Substitutions in a nanobody designed against a bacterial alpha/beta fold hydrolase

Target, a bacterial alpha/beta fold hydrolase: MSYAHINGIRLHYETEGHGPPLLFVAGLGQPAVAWDPALVQQMATQYQVITYDNRGTGLSDKPDEPYTIALFASDAVGLLDTLNIPRAHVFGVSMGGMIAQELGINAASRVASLTLGCTTPGGRNAVQAPPESLKMLEGRAGMTPEAAARDGWKLSFSDDFIRTHQAELEGHMRRGLTQVTPRFAYERHFQATLTLRVFKQLKEITAPTLVITGKDDILIPAANSEILAREIPGAELTLLDNAGHGFFISARERFVPVFQEFLTRHPL

Starting nanobody (the binder), numbered sequentially: EVQLVESGGGLVQAGGSLRLSCVASGITDDYNAMAWYRQPPGNERDWVATIIVKMTFYADSVKGRFTVSRDNAKNTLYLQMNSLEPEDTATYYCWDYRTDIWGQGTLVTVSS

Co-folded model of the target and the binder:
């Protein structure tokens, strides 16, 4: 177990593999233990994969104070400082993709490349979730953590994938349930996502950028990835058929080759 | 052009209640987040509560005492404040996520 003191708190992190550093940035309320081990292992064959618990999650401290995307990005920089890593490849999903955008703009010297998964620029330029998706989120109030996790699968995965991959999804769920995010910290994560204000600065990103998502994403519609790819100079766009918000789990076999090929073209 | 106008502030004794209103022009979308913030005298603006659709989120300092709600037919955001404490004294601001526009604020003073 590894810890770093960053911005007045203790952050938990893990590393796997050897090679160029590759930082994984998790989404809203998700501890690092929730990352798909198969994905981490596949990338660790060529990269030093760094996973960590964002403040408020996992084994990291959970201060009862306001969070912002900029604060999360500062934590990531502090982690790179602690590890003596001057530049890293950065992969962020969902809220982690918002953090990655912030890093690409305001910590550009630390970013060797950006991979922005199932994410959004936020604000007035974003495409909002469909009403049906928001109603699914409302319906989860009062559930146990396990029941809420199972109910949440339909927000990330197709019915077909859920039906045919029950054991795999339960494995991911059980790992996440070992480190449940407290309600107050979840709420601070949610509010933090509303703080992202980078749209006009996306054109300033000079790092090589891959924007990738599932076409069927009902939480952060794929149109957001089209916007990001258009606004970030030279960005590459991949839209995965028959995949949603959980593309890095459900479409890992199609995601990993695209991701590895992109990183290979942009060595540190 | 979007405008937000807060009202309902005033002087109240500790333990009392107030209801704040924020009337929004040109905003009718339930699926956009709206929030209340407050700025205590001599301090920075702090987040209080957020609503999107029927999902509500609260700062710990107000949870259980304050309730945010929304009437889309009237294009109005509300903050019901109960069990007020002197520490709740602040200018309260309405905020619209999509436009990033703030109201001009309404002052709440809670006397001890």
């Amino acid at each position: 177990m590894s810890y770093a003191h960053i911005n007045g708190i203790r952050l938990h992190y893990e590393t796997e593999g050897h090679g160029p550093p590759l930082l994984f940035v998790a989404g809203l309320g998700q501890p690092a233990v929730a990352w798909d081990p198969a994905l981490v292992q596949q990338m660790a064959t060529q990269y030093q994969v760094i996973t960590y618990d964002n403040r408020g999650t996992g084994l990291s401290d959970k201060p009862d104070e306001p969070y912002t995307i900029a604060l999360f990005a500062s934590d990531a920089v502090g982690l790179l400082d602690t590890l003596n890593i001057p530049r890293a490849h950065v992969f962020g999903v969902s809220m982690g993709g918002m953090i990655a955008q912030e890093l690409g703009i305001n910590a550009a010297s630390r970013v060797a490349s950006l991979t922005l998964g199932c994410t959004t620029p936020g604000g007035r330029n974003a495409v909002q979730a469909p009403p049906e998706s928001l109603k699914m989120l409302e319906g989860r109030a009062g559930m146990t953590p396990e029941a809420a996790a199972r109910d949440g699968w339909k927000l990330s995965f197709s019915d077909d994938f859920i039906r045919t991959h029950q054991a795999e999804l339960e494995g991911h769920m059980r790992r996440g349930l070992t480190q449940v995010t407290p309600r107050f910290a979840y709420e601070r994560h949610f509010q933090a996502t509303l703080t992202l204000r980078v749209f006009k600065q996306l054109k300033e990103i000079t790092a090589p950028t891959l924007v990738i998502t599932g076409k069927d994403d009902i939480l952060i519609p794929a149109a957001n990835s089209e916007i990001l790819a258009r606004e970030i100079p030279g960005a590459e766009l991949t839209l995965l058929d028959n995949a949603g918000h959980g593309f890095f789990i459900s479409a890992r076999e199609r995601f990993v080759p695209v991701f590895q090929e992109f990183l290979t073209r942009h060595p540190l | 052009e979007v405008q937000l106008v807060e009202s309902g502030g005033g002087l109240v004794q500790a333990g009392g209640s107030l209801r704040l209103s924020c009337v929004a022009s040109g905003i009718t979308d339930d699926y956009n987040a709206m929030a209340w913030y407050r700025q205590p005298p001599g301090n920075e603006r702090d987040w209080v509560a957020t609503i999107i659709v029927k999902m509500t989120f609260y700062a710990d300092s107000v949870k259980g005492r304050f309730t945010v709600s929304r009437d889309n037919a009237k294009n109005t955001l509300y903050l019901q404040m109960n069990s007020l404490e002197p520490e709740d004294t602040a200018t309260y601001y309405c905020w619209d996520y999509r436009t990033d526009i703030w109201g001009q604020g309404t002052l709440v003073t809670v006397s001890s």

All structures and outcomes here are computed predictions, and none has been tested experimentally.

With D29→T, Y97→W, T99→I and D100→G, the binder's predicted affinity is far lower than that of the starting design. Originally, in CDR3, Y97 lies against target G123 and L194, the T99 backbone hydrogen-bonds to target R124, and D100 forms a salt bridge with target R197. D29 in CDR1 only grazes target Q128. Glycine cannot keep the salt bridge, but the variant has no reliable pose, and no single substitution can be blamed.

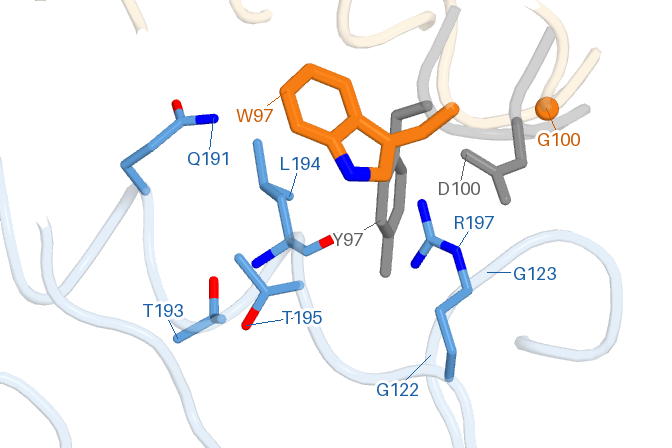
Y97→W and D100→G overlaid on the earlier pose near target G123, L194 and R197, with old side chains gray, new ones orange and target residues blue. In every panel, a dashed line is a polar contact in that particular model; the text follows the consensus of the predictions, so the two can differ.

The binder bearing T56→I and Y58→V is predicted to perform like the starting sequence, which remains the working design. Both CDR2 positions are peripheral, which may explain the tolerance. Binder position 56 loses its faint contact with target R183 and E187, while position 58 still brushes target E187.

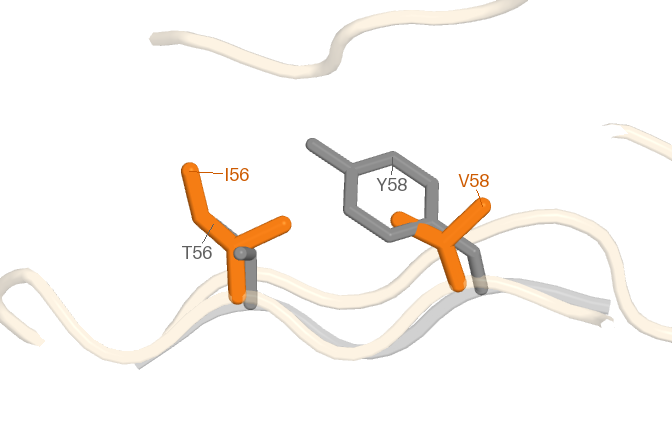
T56→I and Y58→V, with no target residue near enough to draw.

The expected consequence of D29→V, Y31→W, N32→S and F57→L is weakened binding. In CDR1, W31 keeps contact with target L134 but loses target P131 and the backbone hydrogen bond to target Q128, which binder positions 29 and 32 no longer graze. In CDR2, L57 trades target F190 for Q191. The binder shifts, and its framework residues Y37 and W47 stop hydrogen-bonding to target Q191. Any of these losses could contribute.

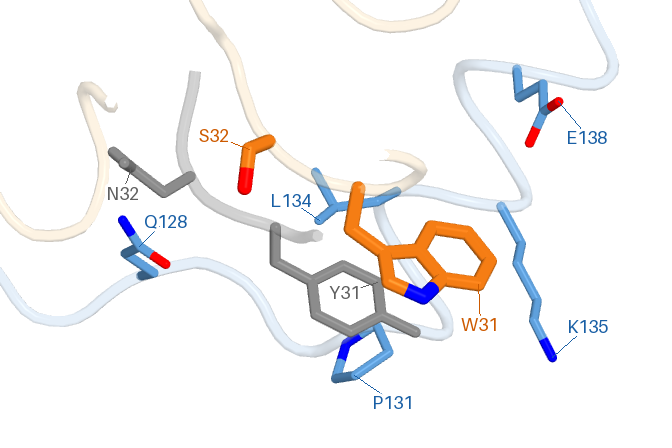
Y31→W and N32→S near target Q128, P131 and L134.

Adding V53→E to the binder should make binding far weaker, according to the prediction. V53 in CDR2 rests on target L134 and E138, whereas the variant cannot be placed with confidence. A charged group is probably unwelcome against the leucine, and repulsion from the target glutamate may add to the cost.

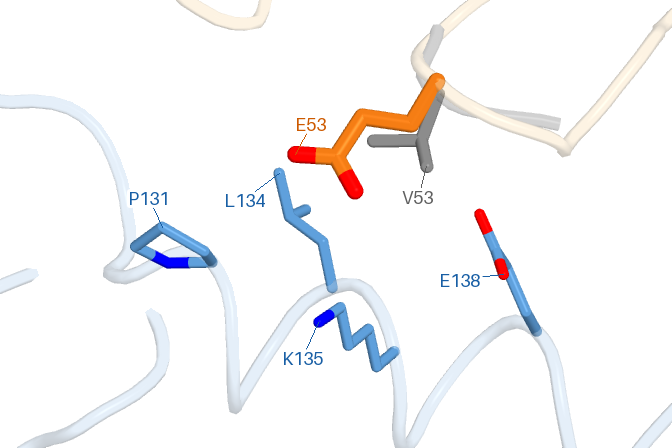
V53→E overlaid on the earlier pose near target L134, K135 and E138.

Combining I52→R, F57→I, Y97→L and D100→G is predicted to be a large setback. Binder I52 and F57 both cover target F190, while binder Y97 and D100 engage target G123 and R197, respectively. The substitutions bring charge to a hydrophobic patch and remove polar groups from CDR3. With no dependable model of the complex, their effects cannot be separated.

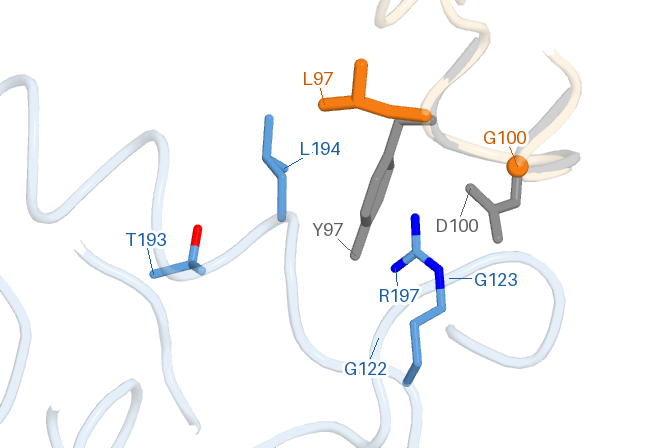
Y97→L and D100→G overlaid on the earlier pose near target G123, L194 and R197.

The D100→V variant is computed to bind far less tightly than the working design. Valine cannot replace the aspartate's salt bridge to target R197, and no convincing pose emerges. Because this substitution stands alone, it suggests that the carboxylate matters, whether for pairing with arginine or for shaping CDR3.

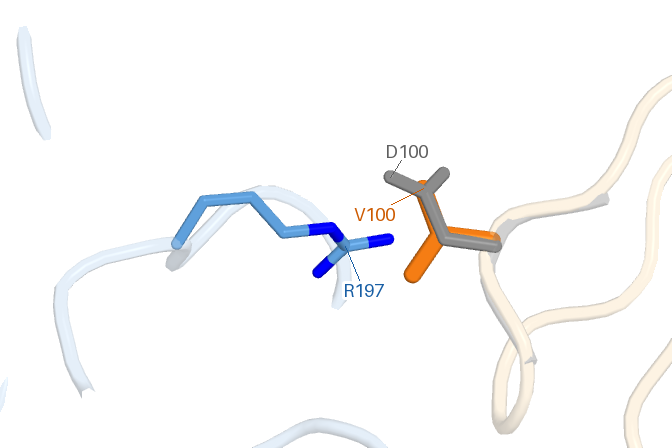
D100→V overlaid on the earlier pose beside target R197.

The W95→Y variant's modelled affinity is far lower than that of the working design. W95 in CDR3 leans on target L194, but the tyrosine variant finds no well-defined position on the target. The larger, more hydrophobic indole may be needed to fill this space or to support the loop.

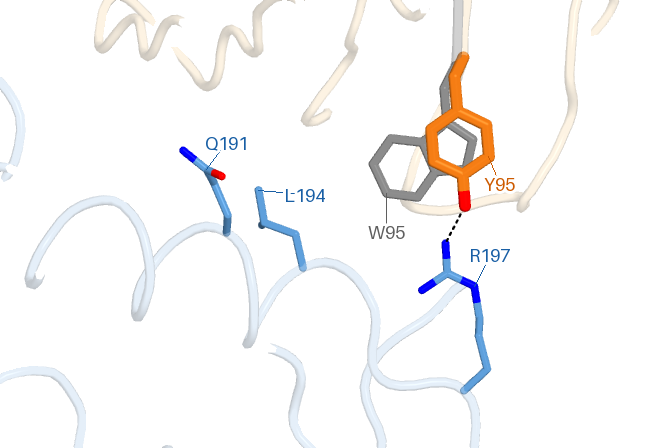
W95→Y near target Q191, L194 and R197.

The binder bearing V53→R and K54→Y is predicted to underperform the working design by a wide margin. Both original residues touch target E138, with K54 also hydrogen-bonding to it through the backbone, and the variant's placement is uncertain. Arginine might seem a good partner for that glutamate, yet the result fits the idea that neither charge suits the site beside target L134. K54→Y could also be responsible.

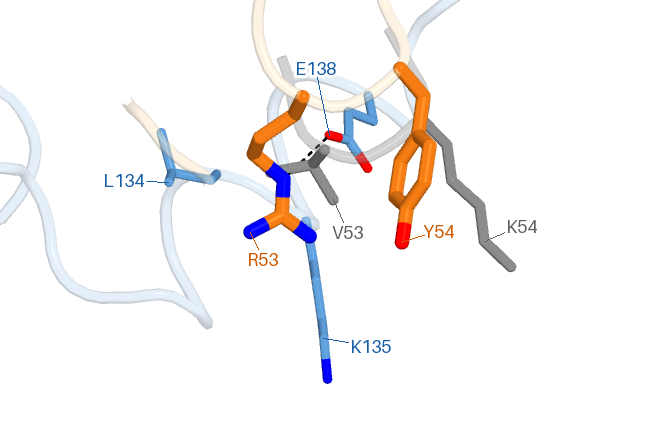
V53→R and K54→Y near target L134, K135 and E138.

The computed consequence of I52→Y is strengthened binding, and this becomes the working design. Like isoleucine, the CDR2 tyrosine sits against target L134 and F190, while binder residues 53 to 55 lose interactions with target E138. The contacts alone do not explain the gain, although an aromatic ring plausibly fills this hydrophobic patch better.

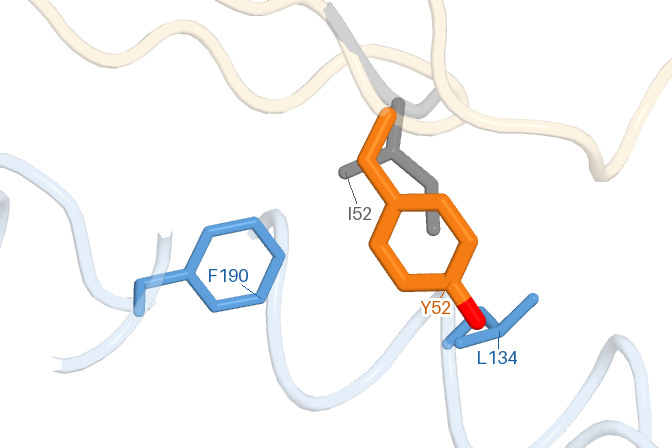
I52→Y beside target L134 and F190.

Adding A33→K and R98→M is expected to make binding far weaker. K33 in CDR1 reaches target L194, which alanine scarcely meets, bringing a charged residue to a nonpolar surface. M98 in CDR3 touches target Q128 but lacks the arginine's hydrogen bond to it and its contact with target R124. Binder Y37 and W47 also lose their hydrogen bonds to target Q191. Either substitution may account for the decline.

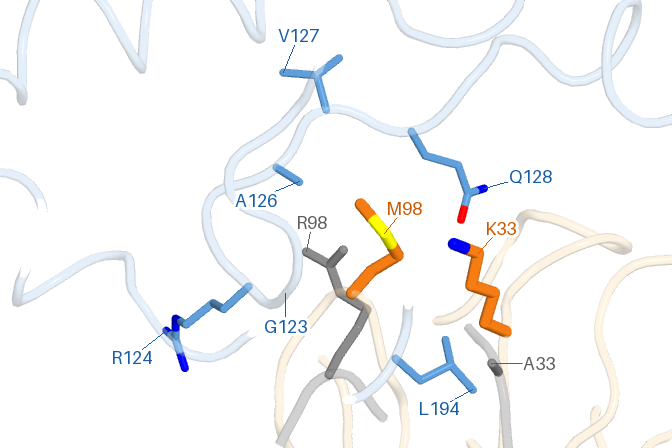
A33→K and R98→M near target R124, Q128 and L194.

Together, D30→Q, Y52→F, V53→L and F57→I are a predicted improvement, and all are carried forward. Binder F52 keeps target F190 but leaves L134, while binder L53 spans target L134 and E138. Binder I57 retains target E187 and F190, and position 30 still makes no lasting contact. Elsewhere, binder M55 moves from target L137 to F190, and a salt bridge from binder D60 to target R188 appears as that from binder K63 to target E187 disappears. A better hydrophobic fit across CDR2 is plausible, but no substitution can be credited individually.

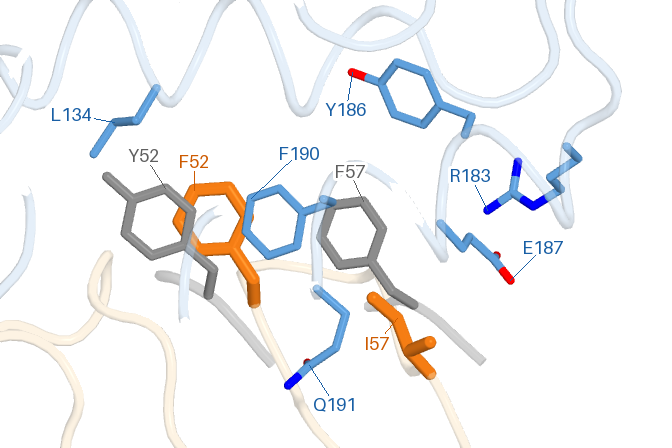
Y52→F and F57→I near target L134, E187 and F190.

The design with Y31→F, L53→M, K54→N and Y97→V is modelled to bind less tightly than the working design. Binder positions 53 and 54 keep their partners. Binder F31 gains target K135 but loses the backbone hydrogen bond to target Q128. Binder V97 keeps target L194 and gains a backbone hydrogen bond to target R197, but gives up target G122 and G123, including the hydrogen bond to the latter's backbone. The lost tyrosine interactions are a possible cause, though neither is tested alone.

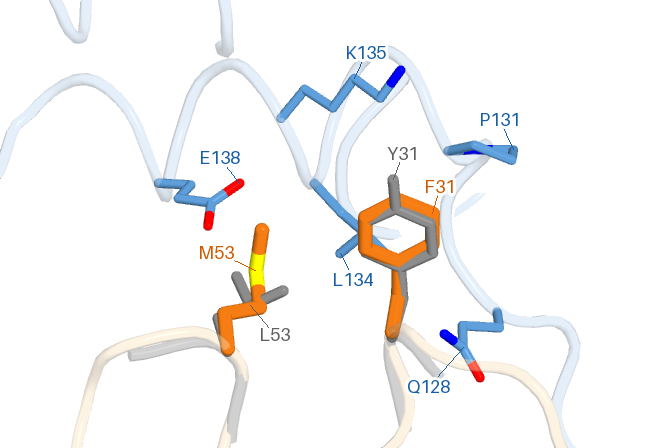
Y31→F and L53→M near target Q128, P131, L134, K135 and E138.

With A33→V and R98→N, predicted affinity is higher than that of the working design, and both are kept. Binder V33 touches target F190 as well as L194, whereas alanine reaches only L194. Binder N98 loses the backbone hydrogen bond with target R124 and merely skims that loop. Binder L53 and W95 also leave target L134 and L194, respectively. The valine's added hydrophobic contact may outweigh these losses, although its effect is not isolated.

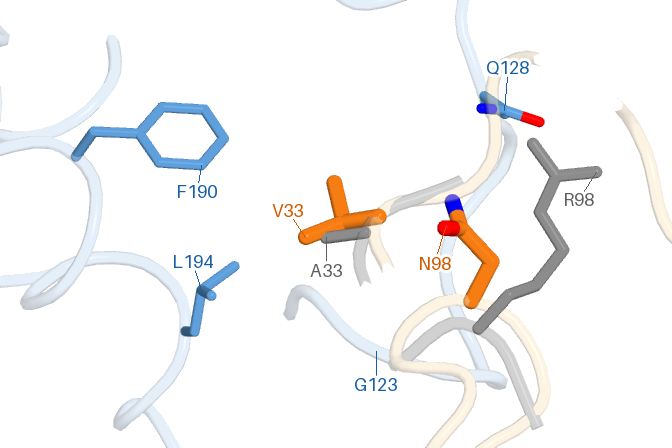
A33→V and R98→N near target G123, Q128, F190 and L194.

The binder bearing T50→L, F52→M, T99→E and D100→Y is predicted to fall far short of the working design. Binder L50 meets target F190 but cannot keep the threonine's hydrogen bond to target Q191. Binder M52 touches only target L134, whereas F52 by now covers target L134, L137 and F190. Binder E99 gains a salt bridge to target R124, and position 100 moves from that arginine to target R197. The whole binder shifts, bringing like charges together, and the new contacts apparently fail to compensate.

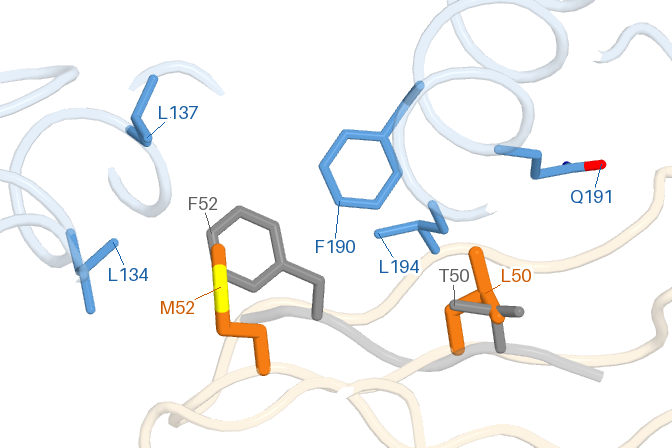
T50→L and F52→M near target L134, L137, F190 and Q191.

The best design overall carries D30→Q, A33→V, I52→F, V53→L, F57→I and R98→N. Its interface is modelled with confidence, and its predicted binding is far stronger than that of the starting design.

Final sequence: EVQLVESGGGLVQAGGSLRLSCVASGITDQYNVMAWYRQPPGNERDWVATIFLKMTIYADSVKGRFTVSRDNAKNTLYLQMNSLEPEDTATYYCWDYNTDIWGQGTLVTVSS

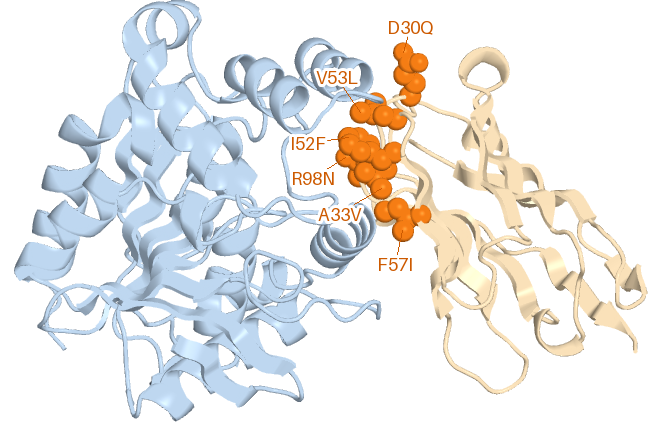
The final complex, with the target pale blue, the binder pale orange and side chains that differ from the start as orange spheres.

The predictions favor a binder that covers the helical patch of target L134, L137, F190 and L194 with hydrophobic side chains. An aromatic residue at binder position 52 has the most direct support, while valine at 33, leucine at 53 and isoleucine at 57 are supported only in combinations. Around this core, the favored designs keep binder Y31 against target Q128 and P131, binder W47 and T50 at target Q191, and binder Y97 hydrogen-bonded to the target G123 backbone. They also keep tryptophan at 95, despite its lack of a steady final contact, and aspartate at 100, near the target's arginines. The predictions argue against replacing either of those residues and against glutamate at binder position 53. Less certainly, they disfavor positive charge at binder positions 33, 52 and 53, and exchanging the polar anchors for purely nonpolar side chains.